The binding site on this sigma-54-dependent Fis family transcriptional regulator, from an Omnitrophica bacterium, posed a problem of mixed chemistry. Small hydrophobic patches on its helices lay among glutamates, arginines and exposed backbone, so a binder had to cover nonpolar surface while leaving polar groups with partners or access to water. The starting design was a 90-residue minibinder that met this surface with two helices.

Target sequence: MVTIQAPPLRDHLEDLEELVRHFTLRISAREGLPEKSPSHGFLDALRKWHWPGNVRELENTIESALILGEGEHFEVQDLPSYIRTREPSGTLPPSQASPETSIPESATLEEVEKRMLMKALDECGGNQSEAARRLGITRRTLAYRREKYGI

Starting binder sequence: SVLMTISMYERLVKSLKRSKRKIHKKIYREFLEKAAKDPGNRDYHYAEYRAKADELNATYDRIFDKQYEIFLKKLKIAIERAKARAALNA

The predicted pose of the binder on its target:
């Protein structure tokens, strides 16, 4: 039987932000959840913790923050209390602007759908998982529709 | 109108996402409670949660795709009505 040991996470905290991004992308795709970026305070709190459960504990922390948390960013309050040492002052989230939509009077259903798909993909920088979430469809359905329209 | 049809669909999608999130949070919290009461078996309790989360994801994927098909049918009708109105005003 072969035992594989990884170094403690506290010994390579310079990798922390990359690991957070990795787990965020993997878990959000699996659960169909919006991707989040970490706030400064969130990362600072993670850096101060000694991570007795190493990378596995970090993954569990990110999963919990994604599933249970609110808003567009990871914030300190999304962390378990034993990791938080001091809570930063809360700020109101910025309001989101509604996108403008213009539909030509002569458009067919196919032309309108194609424009909706392209707009969603452009807004998401080509990220199919995010675009599908915005459109309210599965990634598989988005992929099928993209192939149908050659986009 | 075409814009109203799109807006109503967008509100429906937001409502469905909220409903799914509520259930997802509930089953995740149930896992956390079980794991806290039985920490030596955390992996077993996580597997039980994972099965429920996979079922939830599959259920809502089917709902989302069905509602998109319904939306496309409504959108086609709204587009045809907009064309008819434009033709009358030409």
């Amino acid at each position: 039987m072969v035992t594989i040991q990884a170094p403690p996470l506290r010994d390579h905290l310079e990798d922390l932000e990359e690991l957070v991004r990795h787990f965020t992308l993997r878990i959000s795709a699996r659960e169909g959840l919006p991707e989040k970026s970490p706030s400064h305070g969130f990362l600072d709190a993670l850096r101060k913790w000694h991570w007795p459960g190493n990378v596995r504990e970090l993954e569990n922390t990110i999963e919990s923050a994604l599933i249970l948390g609110e808003g567009e960013h990871f914030e300190v309050q999304d962390l378990p209390s034993y990791i938080r040492t001091r809570e930063p002052s809360g700020t109101l989230p910025p309001s989101q602007a509604s996108p403008e939509t213009s539909i030509p009077e002569s458009a067919t259903l196919e032309e309108v759908e194609k424009r909706m798909l392209m707009k969603a993909l452009d807004e998401c920088g080509g990220n199919q998982s995010e675009a599908a979430r915005r459109l309210g469809i599965t990634r598989r359905t988005l992929a099928y529709r993209r192939e149908k329209y050659g986009i | 109108s075409v814009l109203m049809t799109i807006s109503m669909y967008e509100r429906l999608v937001k409502s469905l996402k909220r409903s799914k999130r509520k259930i997802h949070k509930k089953i995740y919290r149930e896992f956390l409670e079980k794991a806290a009461k039985d920490p030596g078996n955390r992996d077993y309790h996580y597997a039980e949660y994972r099965a429920k989360a996979d079922e939830l994801n599959a259920t809502y994927d089917r709902i989302f795709d069905k509602q998109y098909e319904i939306f496309l049918k409504k959108l086609k009708i709204a587009i045809e009505r907009a064309k008819a109105r434009a033709a009358l005003n030409a």

Every gain, loss and neutral result described here, like every structure, was estimated by computation rather than measured.

## Trial 1: D61->Q

In the binder's second helix, D61->Q was predicted to be tolerated, with no gain. Glutamine rested against target T138 as aspartate had, although binder D65 lost its hydrogen bonds and packing with that threonine. A negative charge at position 61 appeared dispensable. The starting sequence remained the working design.

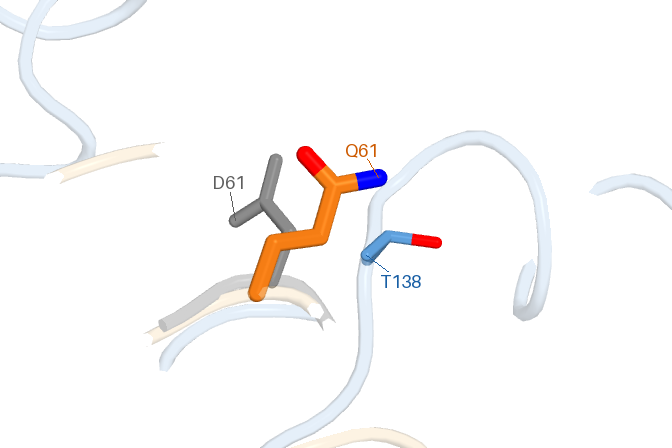
D61->Q beside target T138, with the old side chain in gray, the new one in orange and the target in blue. Each close-up shows one of several predicted models, with close polar atoms joined by dashes; the description keeps to bonds found in a majority of the models.

## Trial 2: D65->N

One helical turn along, D65->N left predicted binding about the same and was not kept. Aspartate had lain against target T138 and hydrogen-bonded to its backbone, its side chain and target T141. Asparagine retained only the bond to T141, suggesting that the design depended little on the links from position 65 to T138.

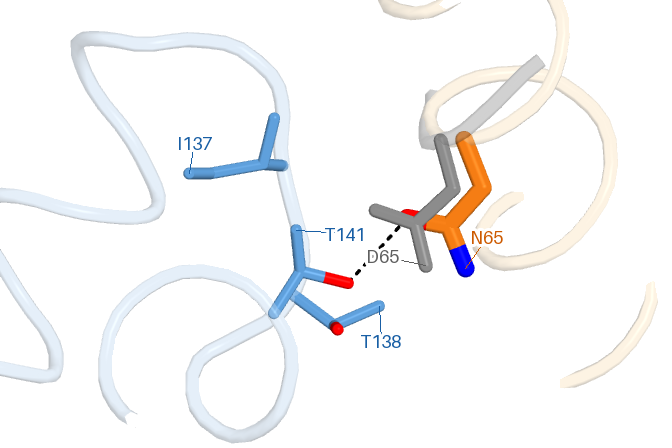
D65->N with target I137, T138 and T141.

## Trial 3: Y28->S and L75->W

Together, Y28->S in the first helix and L75->W in the second were predicted to be severely damaging. Binder Y28 had covered target E63, S64, I67 and L68, while binder L75 had fitted against target L109 and V112. The variant could not be placed reliably on the target and was dropped. Serine may have left one patch uncovered, or tryptophan may have crowded the other, but their effects could not be separated.

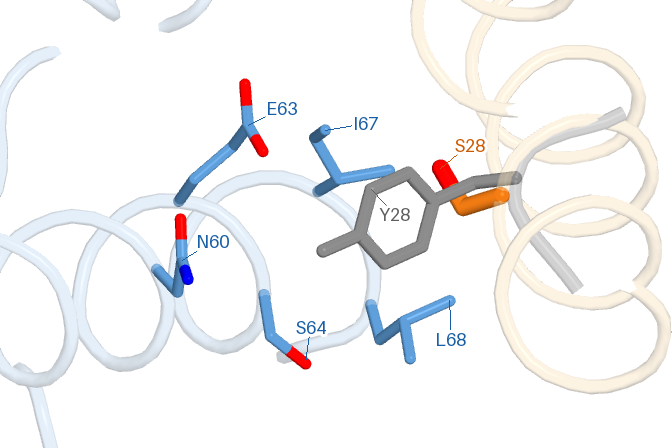
Y28->S laid onto the earlier design's pose, near target E63, S64, I67 and L68.

## Trial 4: F64->L

The second-helix substitution F64->L came out level in the prediction. Leucine preserved the contact with target G136, while binder D65 lost its packing and side-chain hydrogen bond with target T138. Glycine leaves the backbone open to close approach, and covering it apparently did not require an aromatic ring. The working design kept F64.

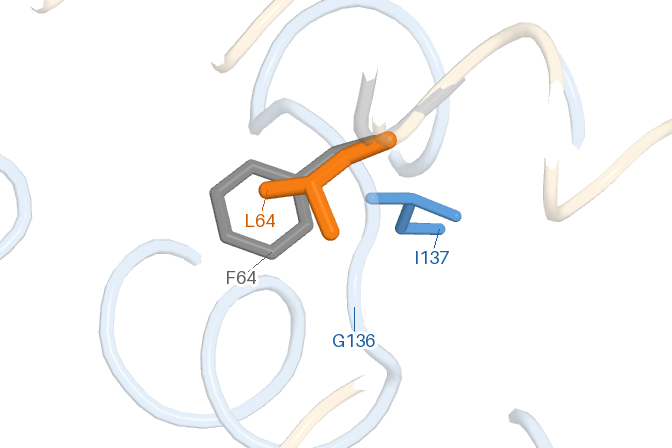
F64->L next to target G136 and I137.

## Trial 5: L3->N and D65->E

With L3->N and D65->E, the binder was predicted to bind more tightly, and both entered the working design. Near the binder's N terminus, L3 had grazed target T101, and asparagine made similarly faint contact with target E100, T101 and I103. At position 65, the longer glutamate kept the side-chain hydrogen bonds to target T138 and T141 and the packing against T138, but lost the backbone bond. These contacts did not explain the gain or show which substitution caused it.

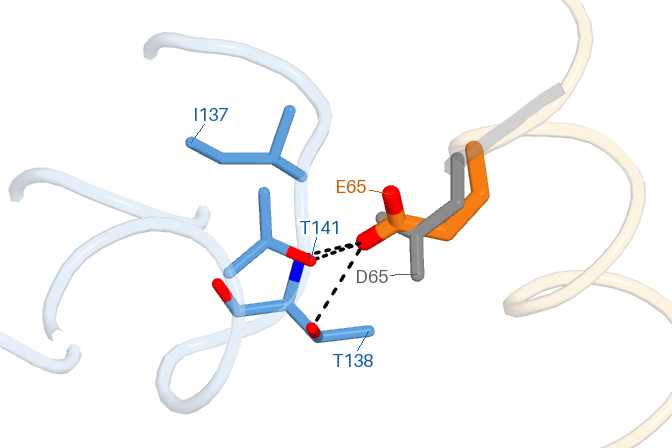
D65->E alongside target I137, T138 and T141.

## Trial 6: K17->E and A86->G

The pair K17->E and A86->G made no appreciable difference to the prediction, and neither was retained. In the first helix, the charge reversal at position 17 exchanged a hydrogen bond to the backbone of target R133 for a salt bridge with its side chain. Late in the second helix, glycine only brushed target E105, where alanine had made fuller contact. Binder R21 also lost touch with target L33. The salt bridge may have offset these losses, or all the changes may have mattered little.

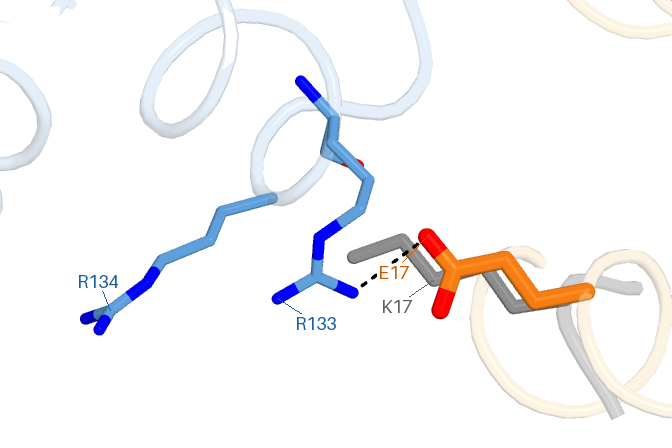
K17->E near target R133 and R134.

## Trial 7: K17->H

On its own, K17->H was predicted to be advantageous and was carried forward. Histidine kept lysine's hydrogen bond to the backbone of target R133 and also lay against that residue, which lysine had not done in the working design. A compact ring able both to pack and to hydrogen-bond plausibly suited this spot. The gain came despite the loss of binder R21's contact with target L33 and binder E65's bond to target T141.

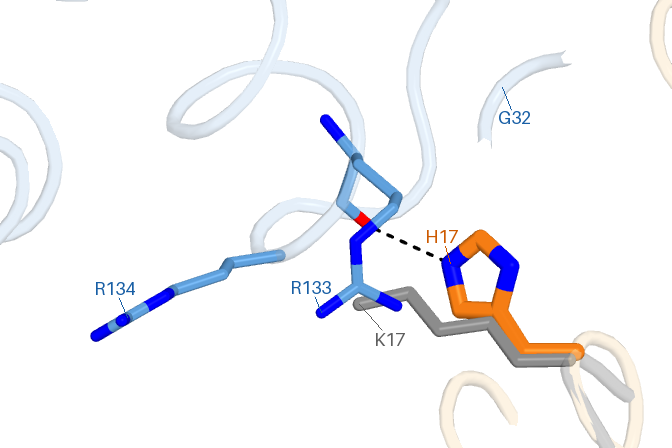
K17->H with target G32, R133 and R134.

## Trial 8: R21->Y

A turn further along the first helix, R21->Y came out ahead in the prediction and joined the working design. Arginine had hydrogen-bonded to the backbone of target L66, I67 and G69, but its positive charge sat near target K36. Tyrosine took different target partners, lying against loop residues L33 and P34 and hydrogen-bonding to R133 and the backbone of G32. Covering the nonpolar loop and relieving repulsion could both have helped. Elsewhere, binder R42 was no longer close to target R56, and binder R50 stopped packing against target R30.

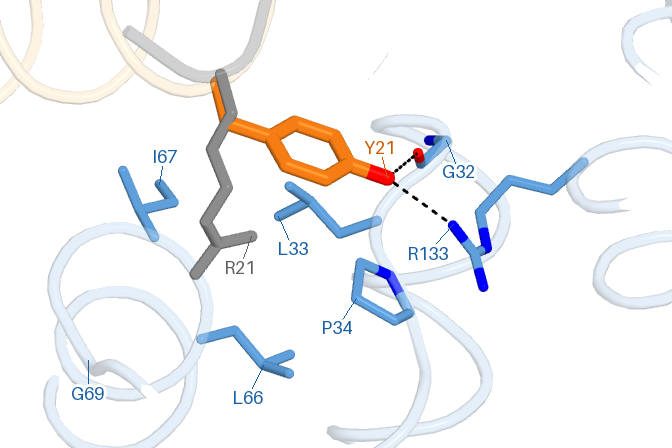
R21->Y among target G32, L33, P34, L66, I67, G69 and R133.

## Trial 9: Y68->V

After Y68->V in the second helix, the binder was predicted to bind more weakly, so tyrosine stayed. Valine still touched target I137 but could not replace the hydrogen bond to target E113. Binder D61 and E65 also lost their packing against target T138, and binder Y9 its bond to the backbone of target G136. A new salt bridge from binder E10 to target K119 did not compensate, and binder R42 again approached target R56. Tyrosine's reach and hydroxyl probably helped seat this part of the helix.

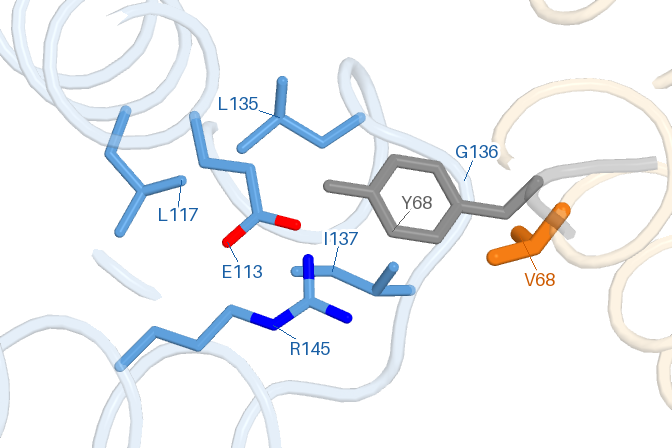
Y68->V amid target residues including E113, G136 and I137.

## Trial 10: Y28->F and F64->H

Combining Y28->F with F64->H was predicted to be advantageous, and both were adopted. Phenylalanine covered target E63, S64, I67 and L68 as tyrosine had, so the hydroxyl seemed unnecessary, and histidine maintained the contact with target G136. Binder E65 gained hydrogen bonds to target T141 and the backbone of T138. On the other hand, binder I6 lost contact with target M116, and binder R42 moved near the like-charged target R56. The added bonds may have contributed, but neither substitution could be credited alone.

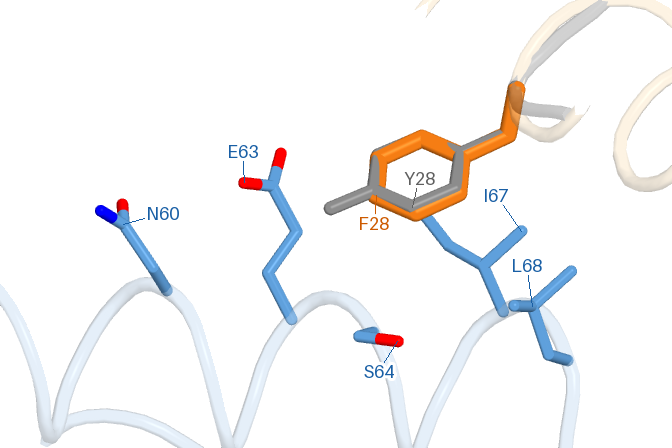
Y28->F facing target N60, E63, S64, I67 and L68.

## Trial 11: H17->F and L32->F

The first-helix pair H17->F and L32->F came out far behind in the prediction and was discarded. F17 still lay against target R133 but had no polar group to bond with its backbone. Position 32 merely traded a glancing contact with target L68 for one with S64. Binder Y21 lost its hydrogen bond to target R133 and binder Y9 its packing against target L135, although binder H64 gained a bond to the backbone of target G136. Disrupted hydrogen bonding around R133 was a plausible cause, though harm from F32 could not be excluded.

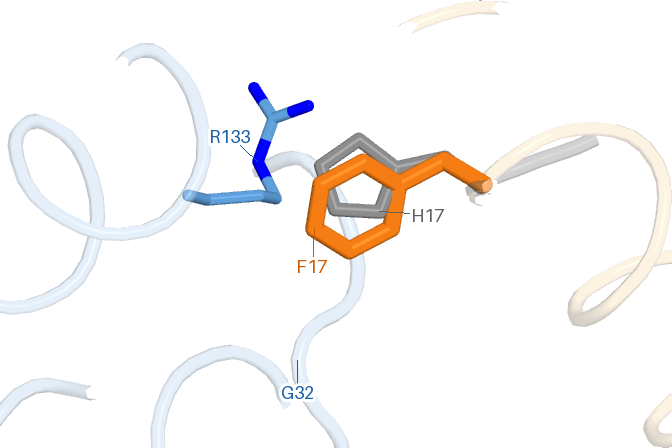
H17->F beside target G32 and R133.

## Trial 12: D43->E

Early in the second helix, D43->E was predicted to be neutral and was not taken up. Aspartate had formed a salt bridge with target R56, whereas glutamate found no lasting partner. Binder R42 also ceased to sit near R56, so the lost attraction and lost repulsion may have cancelled.

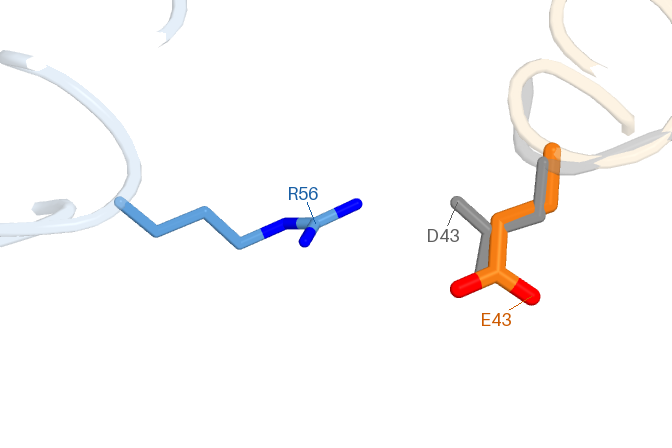
D43->E with target R56.

## Trial 13: Y9->H

Predicted binding held steady with Y9->H in the first helix. The smaller ring kept the hydrogen bond to the backbone of target L135, but gave up the packing there and the bond to the backbone of target G136. Those extra contacts apparently added little. With nothing gained, Y9 remained.

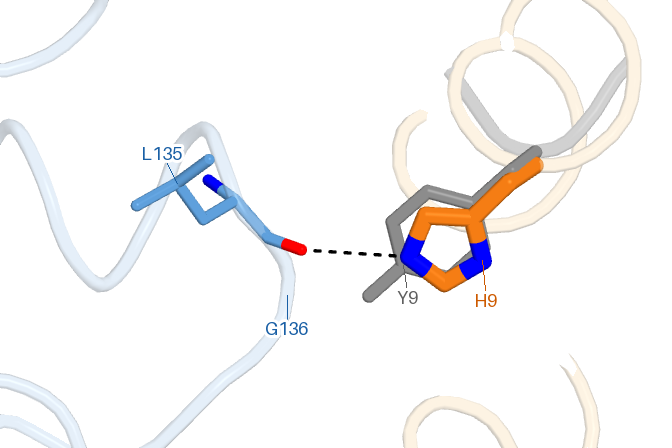
Y9->H near target L135 and G136.

## Trial 14: E65->D

The reversion E65->D was predicted to be tolerated without benefit, and the working design kept glutamate. Aspartate made the same hydrogen bonds to target T138 and T141 and lost only the packing against T141, while binder H64 gained a bond to the backbone of target G136. The longer acid thus seemed unnecessary here. This hinted at a role for L3->N in trial 5, although the surrounding sequence had since changed.

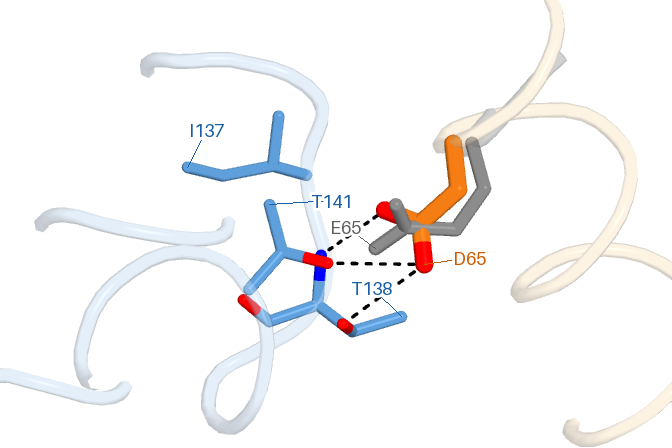
E65->D next to target I137, T138 and T141.

## Trial 15: I79->V

Toward the end of the second helix, I79->V came out about even in the prediction and was set aside. Isoleucine had contacted target L109 and V112, whereas the shorter valine met target T108, and binder I6 regained contact with target M116. This end of the interface seemed able to absorb modest repacking.

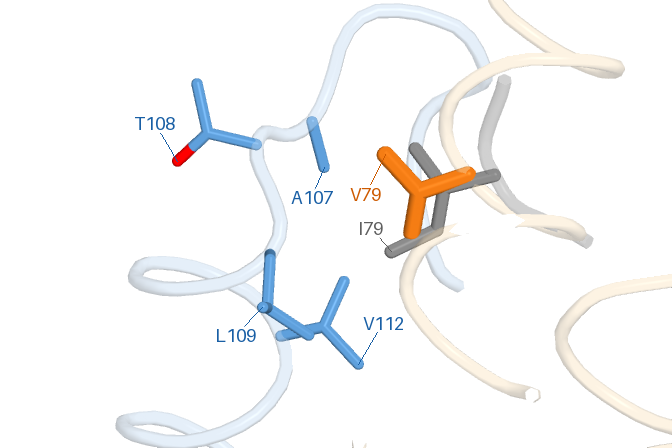
I79->V with target A107, T108, L109 and V112.

## Trial 16: K66->Q

The second-helix substitution K66->Q had essentially no predicted effect and was not kept. Neither lysine nor glutamine made sustained contact with the target, which probably explained why removing the charge mattered so little.

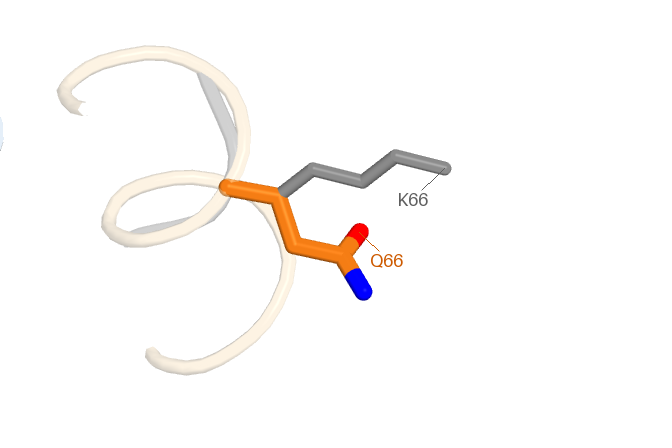
K66->Q, with no target residue near enough to be drawn.

## The final design and what the target favored

The best design overall emerged from trial 10 and carried L3->N, K17->H, R21->Y, Y28->F, F64->H and D65->E. It came out far ahead of the starting design in the prediction, with a confidently modelled interface.

Final binder sequence: SVNMTISMYERLVKSLHRSKYKIHKKIFREFLEKAAKDPGNRDYHYAEYRAKADELNATYDRIHEKQYEIFLKKLKIAIERAKARAALNA

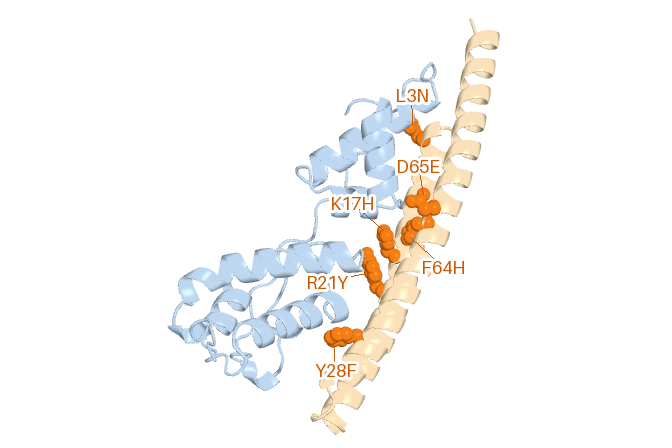
The whole final complex, with the target in pale blue, the binder in pale orange and side chains that differ from the start as orange spheres.

The predictions most clearly favored rings that could both pack and hydrogen-bond: binder H17 at target R133, binder Y21 between R133 and the target's G32 to P34 loop, and binder Y68 at target E113 and I137. Nonpolar cover came from an aromatic residue at binder position 28, over target I67 and L68, and from binder F71, L75 and I79 along target M116, V112 and L109. The needs of these positions were less certain, since 28 and 75 changed only in pairs and 71 was never varied.

There was more latitude elsewhere in the binder. Position 9 accepted tyrosine or histidine, 64 accepted phenylalanine, leucine or histidine, and 65 accepted either acid or asparagine beside the target's threonines. Modest changes at 43, 61, 66 and 79 were neutral. The predictions argued against shortening Y68 to valine, against pairing serine at 28 with tryptophan at 75, and against placing phenylalanine at both 17 and 32.